Interviewer: A phenylalanine, next to a tryptophan on one helix, stands out at this site on a RelE/ParE family toxin from a Spirosomataceae type II toxin-antitoxin system.

The target is: MGGRKIIVRQSVADSIAGIAWFIESKGLVKTAEKFSDSVYDFLEKLGQPLREYNVCRDPDRALLGYKCVVFKKKYTIVFIESTDELLICEFIPSKLIYW

The starting minibinder is: DDDDFDDEYDRFYDLLAIFWLIRQAFNRFSATHGLDDREEARRAFDRVFRLLRRQPGGGDWRELLRAFREFLRFFPREEREELLSLFLRVLRRR

Co-folded model of the target and the binder:
């Protein structure tokens, strides 16, 4: 079984860039680059073969069939699975998700 | 991976969450309002951002809450209540 392509919504790319920019505004330029790079490395790995994912725990996303994974224990990545690709829909601080 | 030891930005997570929140709200406002309204909301957004940037990660949140309430005035009552609830949730839990 082959891997799946990762498609990132512009709103997600914007969220990642915004968080990285905030980290940079604290004077942590290299840390901001590392944060951004680690997020995209993690996203690429979601497409690896034989990976299985749970439906999100919050009721609204669960009803719509969205999948959720946690990055670094603090960020939730919301995505839609299809046969050939994962569409990354949200990148959200986990504290902000109702459950 | 021990979650909090090695990441220099983890002490700013609450500030990051608030930044994300106001940025999403500002983006929604900007998508539905004209240039003059967006500029007014931008100034309120910038006041909150300036305070978030200066926070040491464990300081007094009262000045930040005041600026956040001023930013909230650009939004309808139901959205204000939701945004404030999320803001307070961030402050009450790590």
């Amino acid at each position: 079984m082959g891997g799946r392509k990762i498609i990132v919504r512009q709103s997600v790319a914007d969220s990642i860039a915004g968080i990285a920019w905030f980290i940079e505004s604290k004077g942590l330029v290299k840390t901001a680059e590392k944060f951004s790079d680690s997020v995209y490395d993690f996203l690429e790995k979601l497409g690896q073969p034989l990976r299985e994912y749970n439906v999100c725990r919050d009721p609204d996303r669960a009803l719509l069939g969205y999948k959720c994974v946690v990055f670094k224990k603090k960020y939730t990545i919301v995505f839609i699975e299809s046969t050939d690709e994962l569409l990354i829909c949200e990148f959200i601080p986990s504290k902000l998700i109702y459950w | 991976d021990d979650d909090d030891f090695d990441d220099e930005y983890d002490r700013f997570y609450d500030l990051l969450a608030i930044f994300w929140l106001i940025r999403q709200a500002f983006n929604r406002f900007s998508a539905t309002h004209g240039l003059d309204d967006r500029e007014e909301a931008r100034r309120a957004f910038d006041r909150v951002f300036r305070l978030l940037r200066r926070q040491p990660g464990g300081g007094d949140w009262r000045e930040l809450l005041r600026a956040f309430r001023e930013f909230l005035r650009f939004f309808p009552r139901e959205e204000r209540e939701e945004l404030l609830s999320l803001f307070l949730r961030v402050l009450r839990r790590r």

Designer: Structures and binding effects here are computational predictions, not measurements. Replaced residues are always the binder's, and those they touch are the target's.

Interviewer: Arg93 grazes Lys95. How is binding affected by asparagine in place of Arg93?

Designer: It isn't, really, in the prediction. Asparagine's backbone hydrogen-bonds to Lys95, apparently adding little. The starting design remains the baseline.

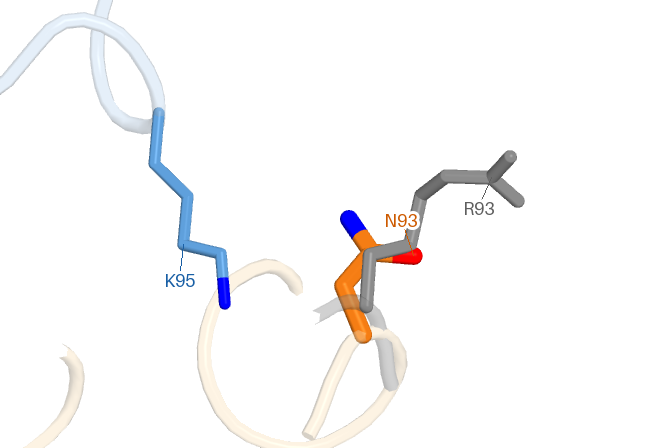
Asparagine in place of Arg93 near Lys95, with old side chains gray, new ones orange and target residues blue. Dashes in these pictures mark polar contacts in a single prediction; a bond that most other predictions lack is treated as absent in the text.

Interviewer: Asp7 salt-bridges Lys72, Leu16 touches Ile19 and Phe22, and Phe49 touches Trp21 and Phe22. With glutamate, phenylalanine and tyrosine in their respective places, which binds more strongly, variant or baseline?

Designer: The baseline, by a wide predicted margin. The Lys72 bridge goes, Phe16 trades Ile19 for Ile23, and binder Trp20 and Arg23 lose polar contacts. The larger ring at 16 may displace the helix.

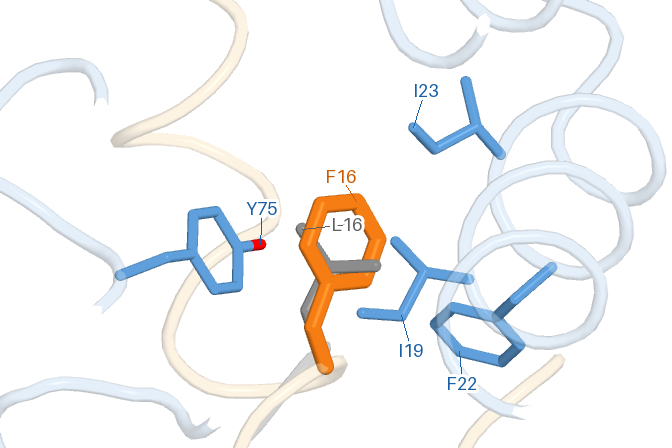
Phenylalanine in place of Leu16, with Ile19, Phe22, Ile23 and Tyr75.

Interviewer: Tyr13 hydrogen-bonds to the backbone of Lys74, Ser94 and Lys95, Leu21 grazes Leu96, and Gln55's backbone bonds to Lys26. With leucine, phenylalanine and arginine respectively, does binding drop?

Designer: Yes, predicted binding drops sharply. The binder can't be placed reliably, so contacts can't identify the cause.

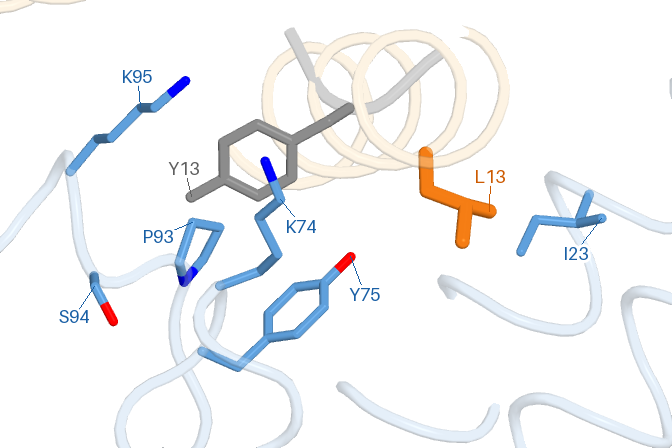
Leucine in place of Tyr13, with Lys74, Tyr75 and Pro93 through Lys95.

Interviewer: Tyr9 touches Ile23, Thr31 and Phe35, Leu15 touches Phe22, and Arg53 meets Ser25 and Lys26. Does leucine in place of Tyr9, with glutamine at the other two, bind more tightly?

Designer: Yes, more tightly in the model, making this the baseline. Leu9 keeps Phe35, Gln15 keeps Phe22, and Gln53 hydrogen-bonds to Ser25. Binder Asp2 and Phe5 now reach Lys34, so a smaller residue 9 may let that end settle, though no change is isolated.

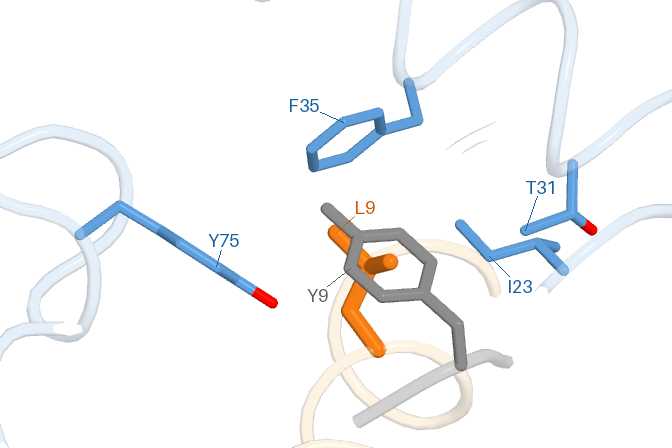
Leucine in place of Tyr9, with Ile23, Thr31 and Phe35.

Interviewer: Glu8 touches Leu28 and hydrogen-bonds to Thr31. What does glutamine in place of Glu8 do?

Designer: Little, by prediction. Both contacts survive, so the charge seems unnecessary. The baseline stands.

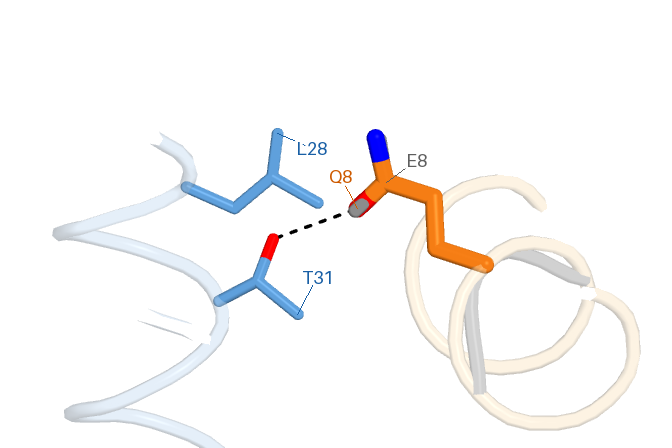
Glutamine in place of Glu8, with Leu28 and Thr31.

Interviewer: Asp10 lies against Lys74. How does proline in place of Asp10 rank?

Designer: The baseline is predicted to bind more strongly. Proline loses Lys74 and, lacking a backbone hydrogen-bond donor, probably strains the helix.

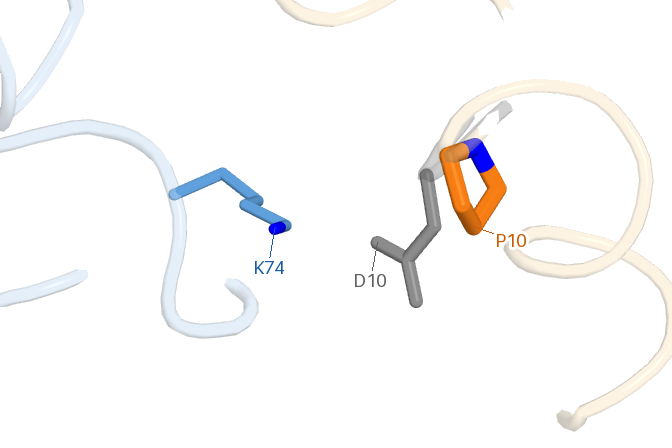
Proline in place of Asp10, near Lys74.

Interviewer: Now take glutamate in place of Asp10, phenylalanine in place of Leu52, which touches Phe22, and alanine in place of Val90, whose backbone bonds to Lys95. Does binding drop?

Designer: Yes, computed binding drops. Glu10 salt-bridges Lys74, but binder Trp20 loses Ile19 and Phe49 loses Phe22. Disturbed central packing may outweigh the bridge.

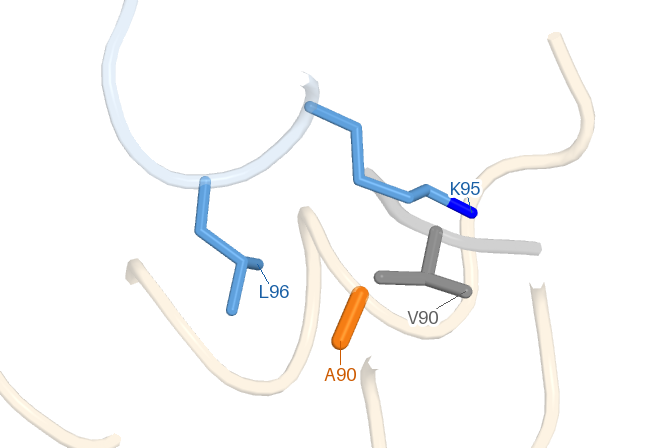
Alanine in place of Val90, with Lys95 and Leu96.

Interviewer: Gln24 only brushes Ser15. Does asparagine in place of Gln24 bind more tightly?

Designer: No, just as tightly in the model. The shorter amide loses a contact that was probably marginal. The baseline stays.

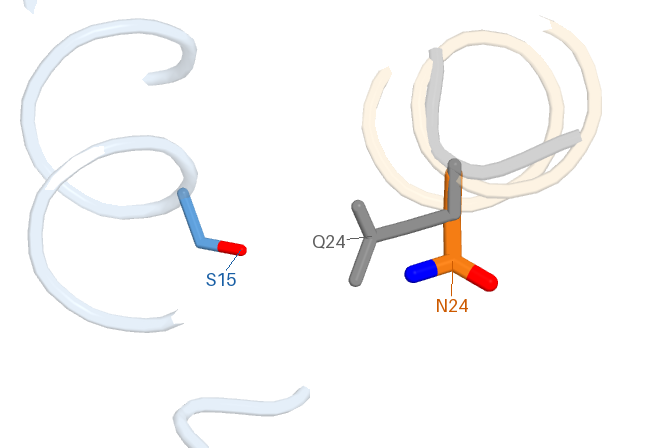
Asparagine in place of Gln24, near Ser15.

Interviewer: Glu8, Tyr13 and Gln24 hold the contacts already described. How is binding affected by arginine, asparagine and tyrosine there, respectively?

Designer: Hardly at all, as predicted, and none is kept. Arg8 retains Leu28 and Thr31, Tyr24 has no steady partner, and Asn13 touches only Lys74. Binder Asp10 gains a Lys74 salt bridge, perhaps compensating. So losing tyrosine's hydrogen bonds needn't explain the earlier collapse.

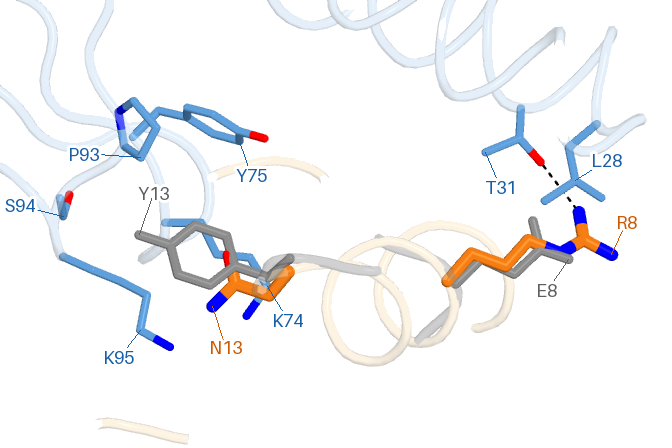
Asparagine in place of Tyr13 and arginine in place of Glu8, with Leu28, Thr31, Lys74 and Tyr75.

Interviewer: Leu16 touches Ile19, Phe22 and Ile23. Rank isoleucine in place of Leu16 against the baseline.

Designer: The variant appears stronger in the prediction and becomes the baseline. Isoleucine keeps all three and adds Tyr75. Branching nearer the backbone seems to fit this hydrophobic patch better, without extra bulk.

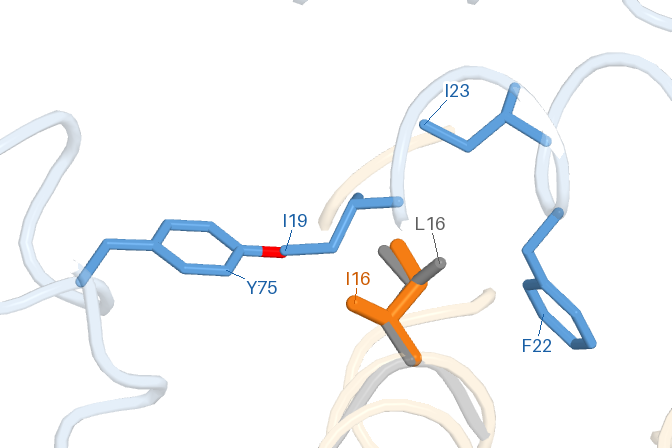
Isoleucine in place of Leu16, with Ile19, Phe22, Ile23 and Tyr75.

Interviewer: Phe5 touches Thr31, Lys34, Phe35 and Ser38, Ile16 fills that patch, and Arg92 grazes Lys95. With histidine, phenylalanine and aspartate respectively, does binding drop?

Designer: Yes, it's predicted to drop. His5 hydrogen-bonds to Thr31 but loses Phe35 and Ser38, Phe16 loses Tyr75, and Asp92 has no steady partner. Both designs with Phe16 suggest a poor fit, though neither isolates it.

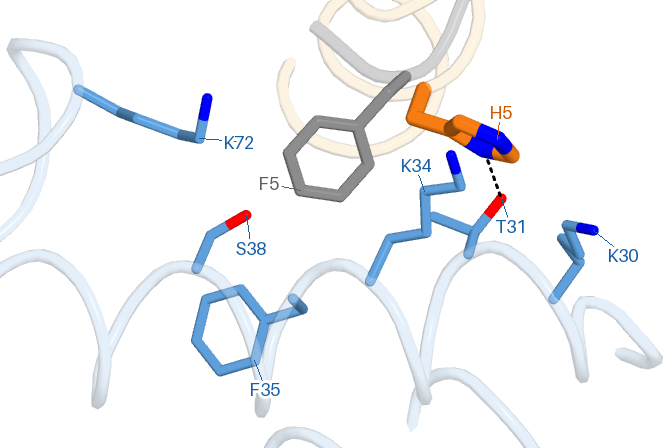
Histidine in place of Phe5, with Lys30, Thr31, Lys34 and Phe35.

Interviewer: Asp10 now salt-bridges Lys74, Phe12 touches Lys26 and Leu28, and Phe49 touches Trp21 and Phe22. Does serine in place of Asp10, with tyrosine replacing both phenylalanines, bind more tightly?

Designer: No, modelled binding is level, so the baseline stays. Both rings keep their partners, and Tyr49's hydrogen bond to Ser25 may offset the lost bridge.

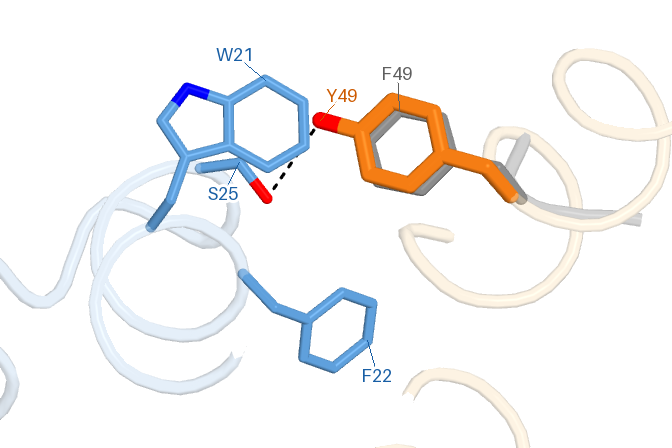
Tyrosine in place of Phe49, with Trp21, Phe22 and Ser25.

Interviewer: Ala17 touches Pro93. What about phenylalanine in place of Ala17, with asparagine replacing Gln24, by Ser15, and methionine replacing Phe49, on Trp21 and Phe22?

Designer: Predicted binding suffers badly. Phe17 adds Lys95 and Leu96 and Met49 keeps its partners, but binder Trp20 and Arg89 lose hydrogen bonds. Asn24 was neutral alone, so crowding at 17 or losing the ring at 49 seems likelier.

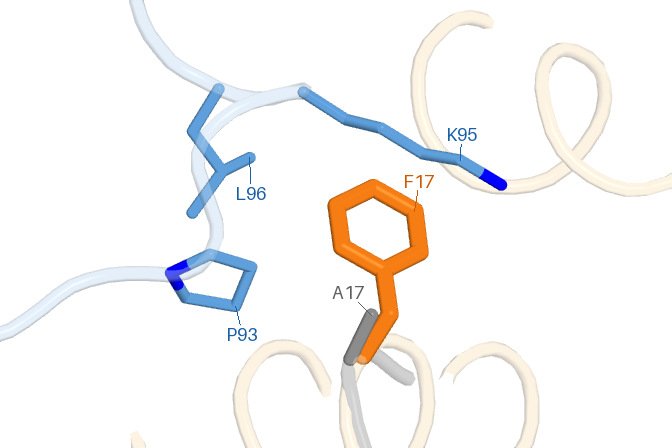
Phenylalanine in place of Ala17, with Pro93, Lys95 and Leu96.

Interviewer: Gln55's backbone bonds to Lys26. Which is stronger, leucine in place of Gln55 or the baseline?

Designer: Neither; they look equivalent in the model. The bond persists, presumably because leucine offers the same backbone. The baseline holds.

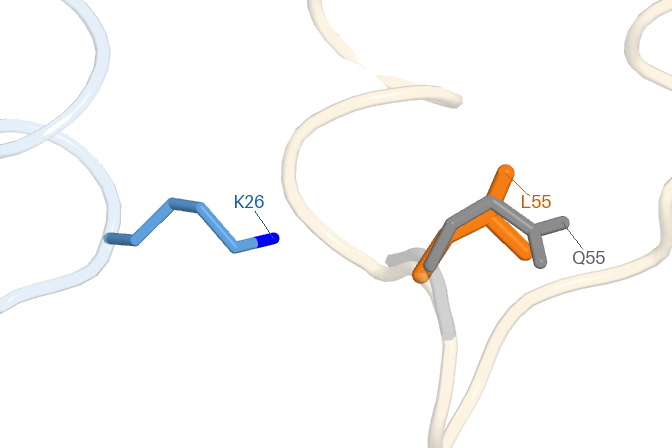
Leucine in place of Gln55, with Lys26.

Interviewer: Phe12 touches Lys26 and Leu28, Gln55 bonds to Lys26, and Arg66 has no steady partner. With isoleucine, methionine and glutamate respectively, does binding drop?

Designer: No, predicted binding climbs, and this becomes the baseline. Ile12 trades Leu28 for Ile23, which binder Leu9 also reaches. Met55 keeps the bond, and Glu66 stays clear. Closer packing around Ile23 is plausible, but credit can't be separated.

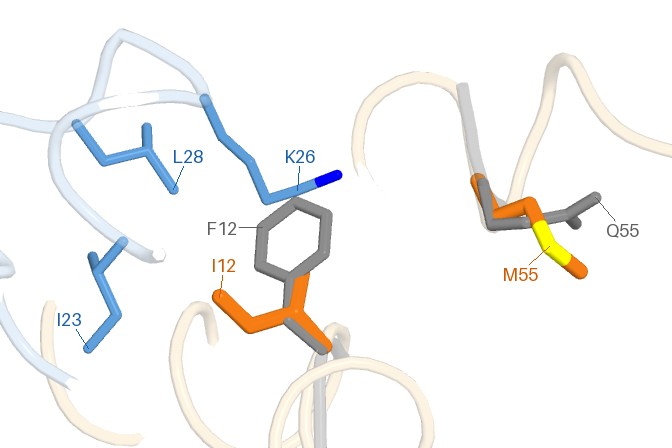
Isoleucine in place of Phe12 and methionine in place of Gln55, with Ile23, Lys26 and Leu28.

Interviewer: Glu8 still meets Leu28 and Thr31. On this baseline, does glutamine in place of Glu8 bind more tightly?

Designer: No, just as tightly, as computed, so glutamate stays. Leu28 slips away, but the amide keeps the Thr31 hydrogen bond, which may suffice.

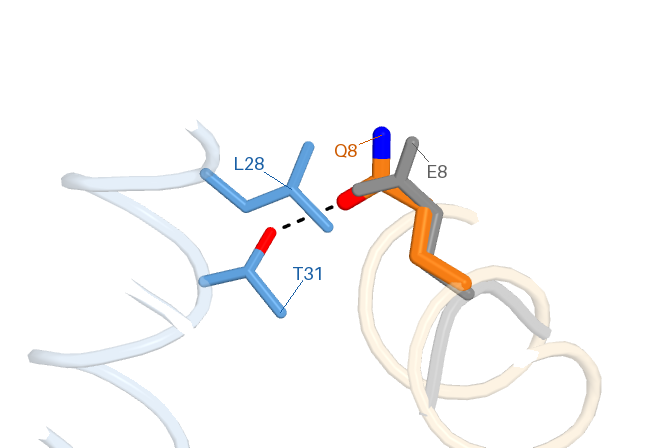
Glutamine in place of Glu8, near Leu28 and Thr31.

Interviewer: Ile22 makes no steady target contact. How does alanine in place of Ile22 affect binding?

Designer: It doesn't, really, in the model, probably because alanine also lies outside the interface. The baseline stands.

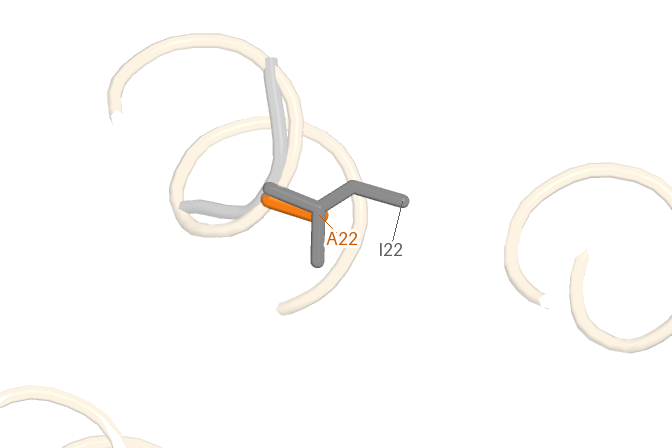
Alanine in place of Ile22, with no target residue nearby.

Interviewer: Phe29 and Arg93 lack steady partners, and Arg92 grazes Lys95. Rank tyrosine in place of Phe29, with asparagine replacing both arginines.

Designer: It's a predicted tie, leaving the baseline. Only Asn93 touches the target, at Lys95, so these positions seem peripheral.

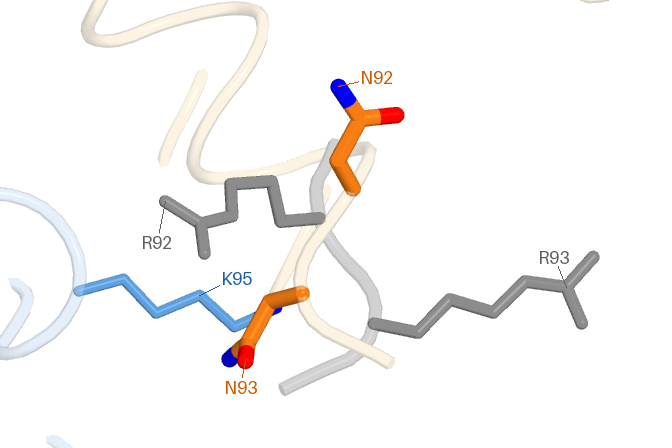
Asparagine in place of Arg92 and Arg93, near Lys95.

Interviewer: Glu8 meets Leu28 and Thr31, Leu9 touches Ile23, Thr31 and Phe35, and Met55 bonds to Lys26. With aspartate, glycine and arginine respectively, does binding drop?

Designer: Yes, modelled binding drops. Asp8 loses its hydrogen bond, Gly9 merely brushes Thr31, and Arg55 loses Lys26. Glycine probably leaves a gap and loosens the helix, while arginine may be repelled by the lysine.

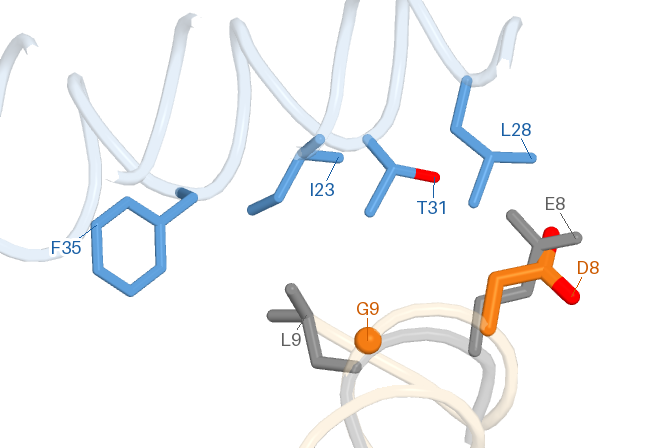
Glycine in place of Leu9 and aspartate in place of Glu8, with Ile23, Leu28, Thr31 and Phe35.

Interviewer: Which design is best overall, and what does this target want?

Designer: The one carrying Leu9, Ile12, Gln15, Ile16, Gln53, Met55 and Glu66, predicted to bind far better than the start: DDDDFDDELDRIYDQIAIFWLIRQAFNRFSATHGLDDREEARRAFDRVFRLLQRMPGGGDWRELLEAFREFLRFFPREEREELLSLFLRVLRRR

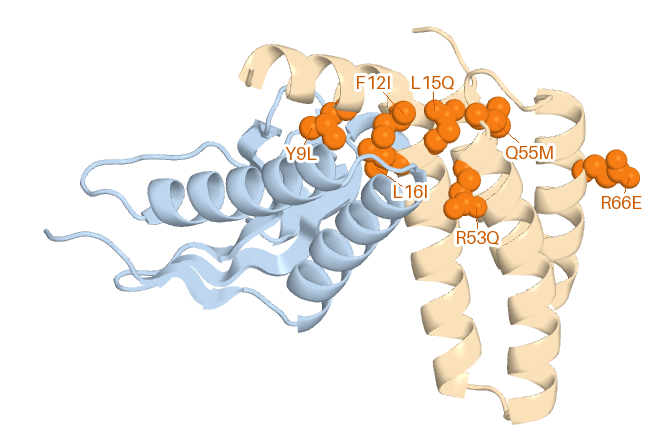
The final complex, target pale blue and binder pale orange, with changed side chains as orange spheres.

Designer: The predictions favor medium-sized aliphatic side chains at binder positions 9, 12 and 16, covering the target's Ile19, Phe22, Ile23, Phe35 and Tyr75. Isoleucine at 16 is the only gain isolated. Binder Phe19 and an aromatic at 49 meet Trp21 and Phe22, while Trp20 and a small residue at 17 sit against Pro93; Phe19 and Trp20 are never varied. Tyr13 bonds to the target's backbone but appears replaceable in one combination.

Around that center, binder acids pair with target lysines, position 8 suits a long polar side chain reaching Thr31, and the backbone at 52, 53 and 55 holds Lys26. Avoid proline at 10 and, on evidence from combined changes, glycine at 9, phenylalanine at 16 or 17, and arginine at 55.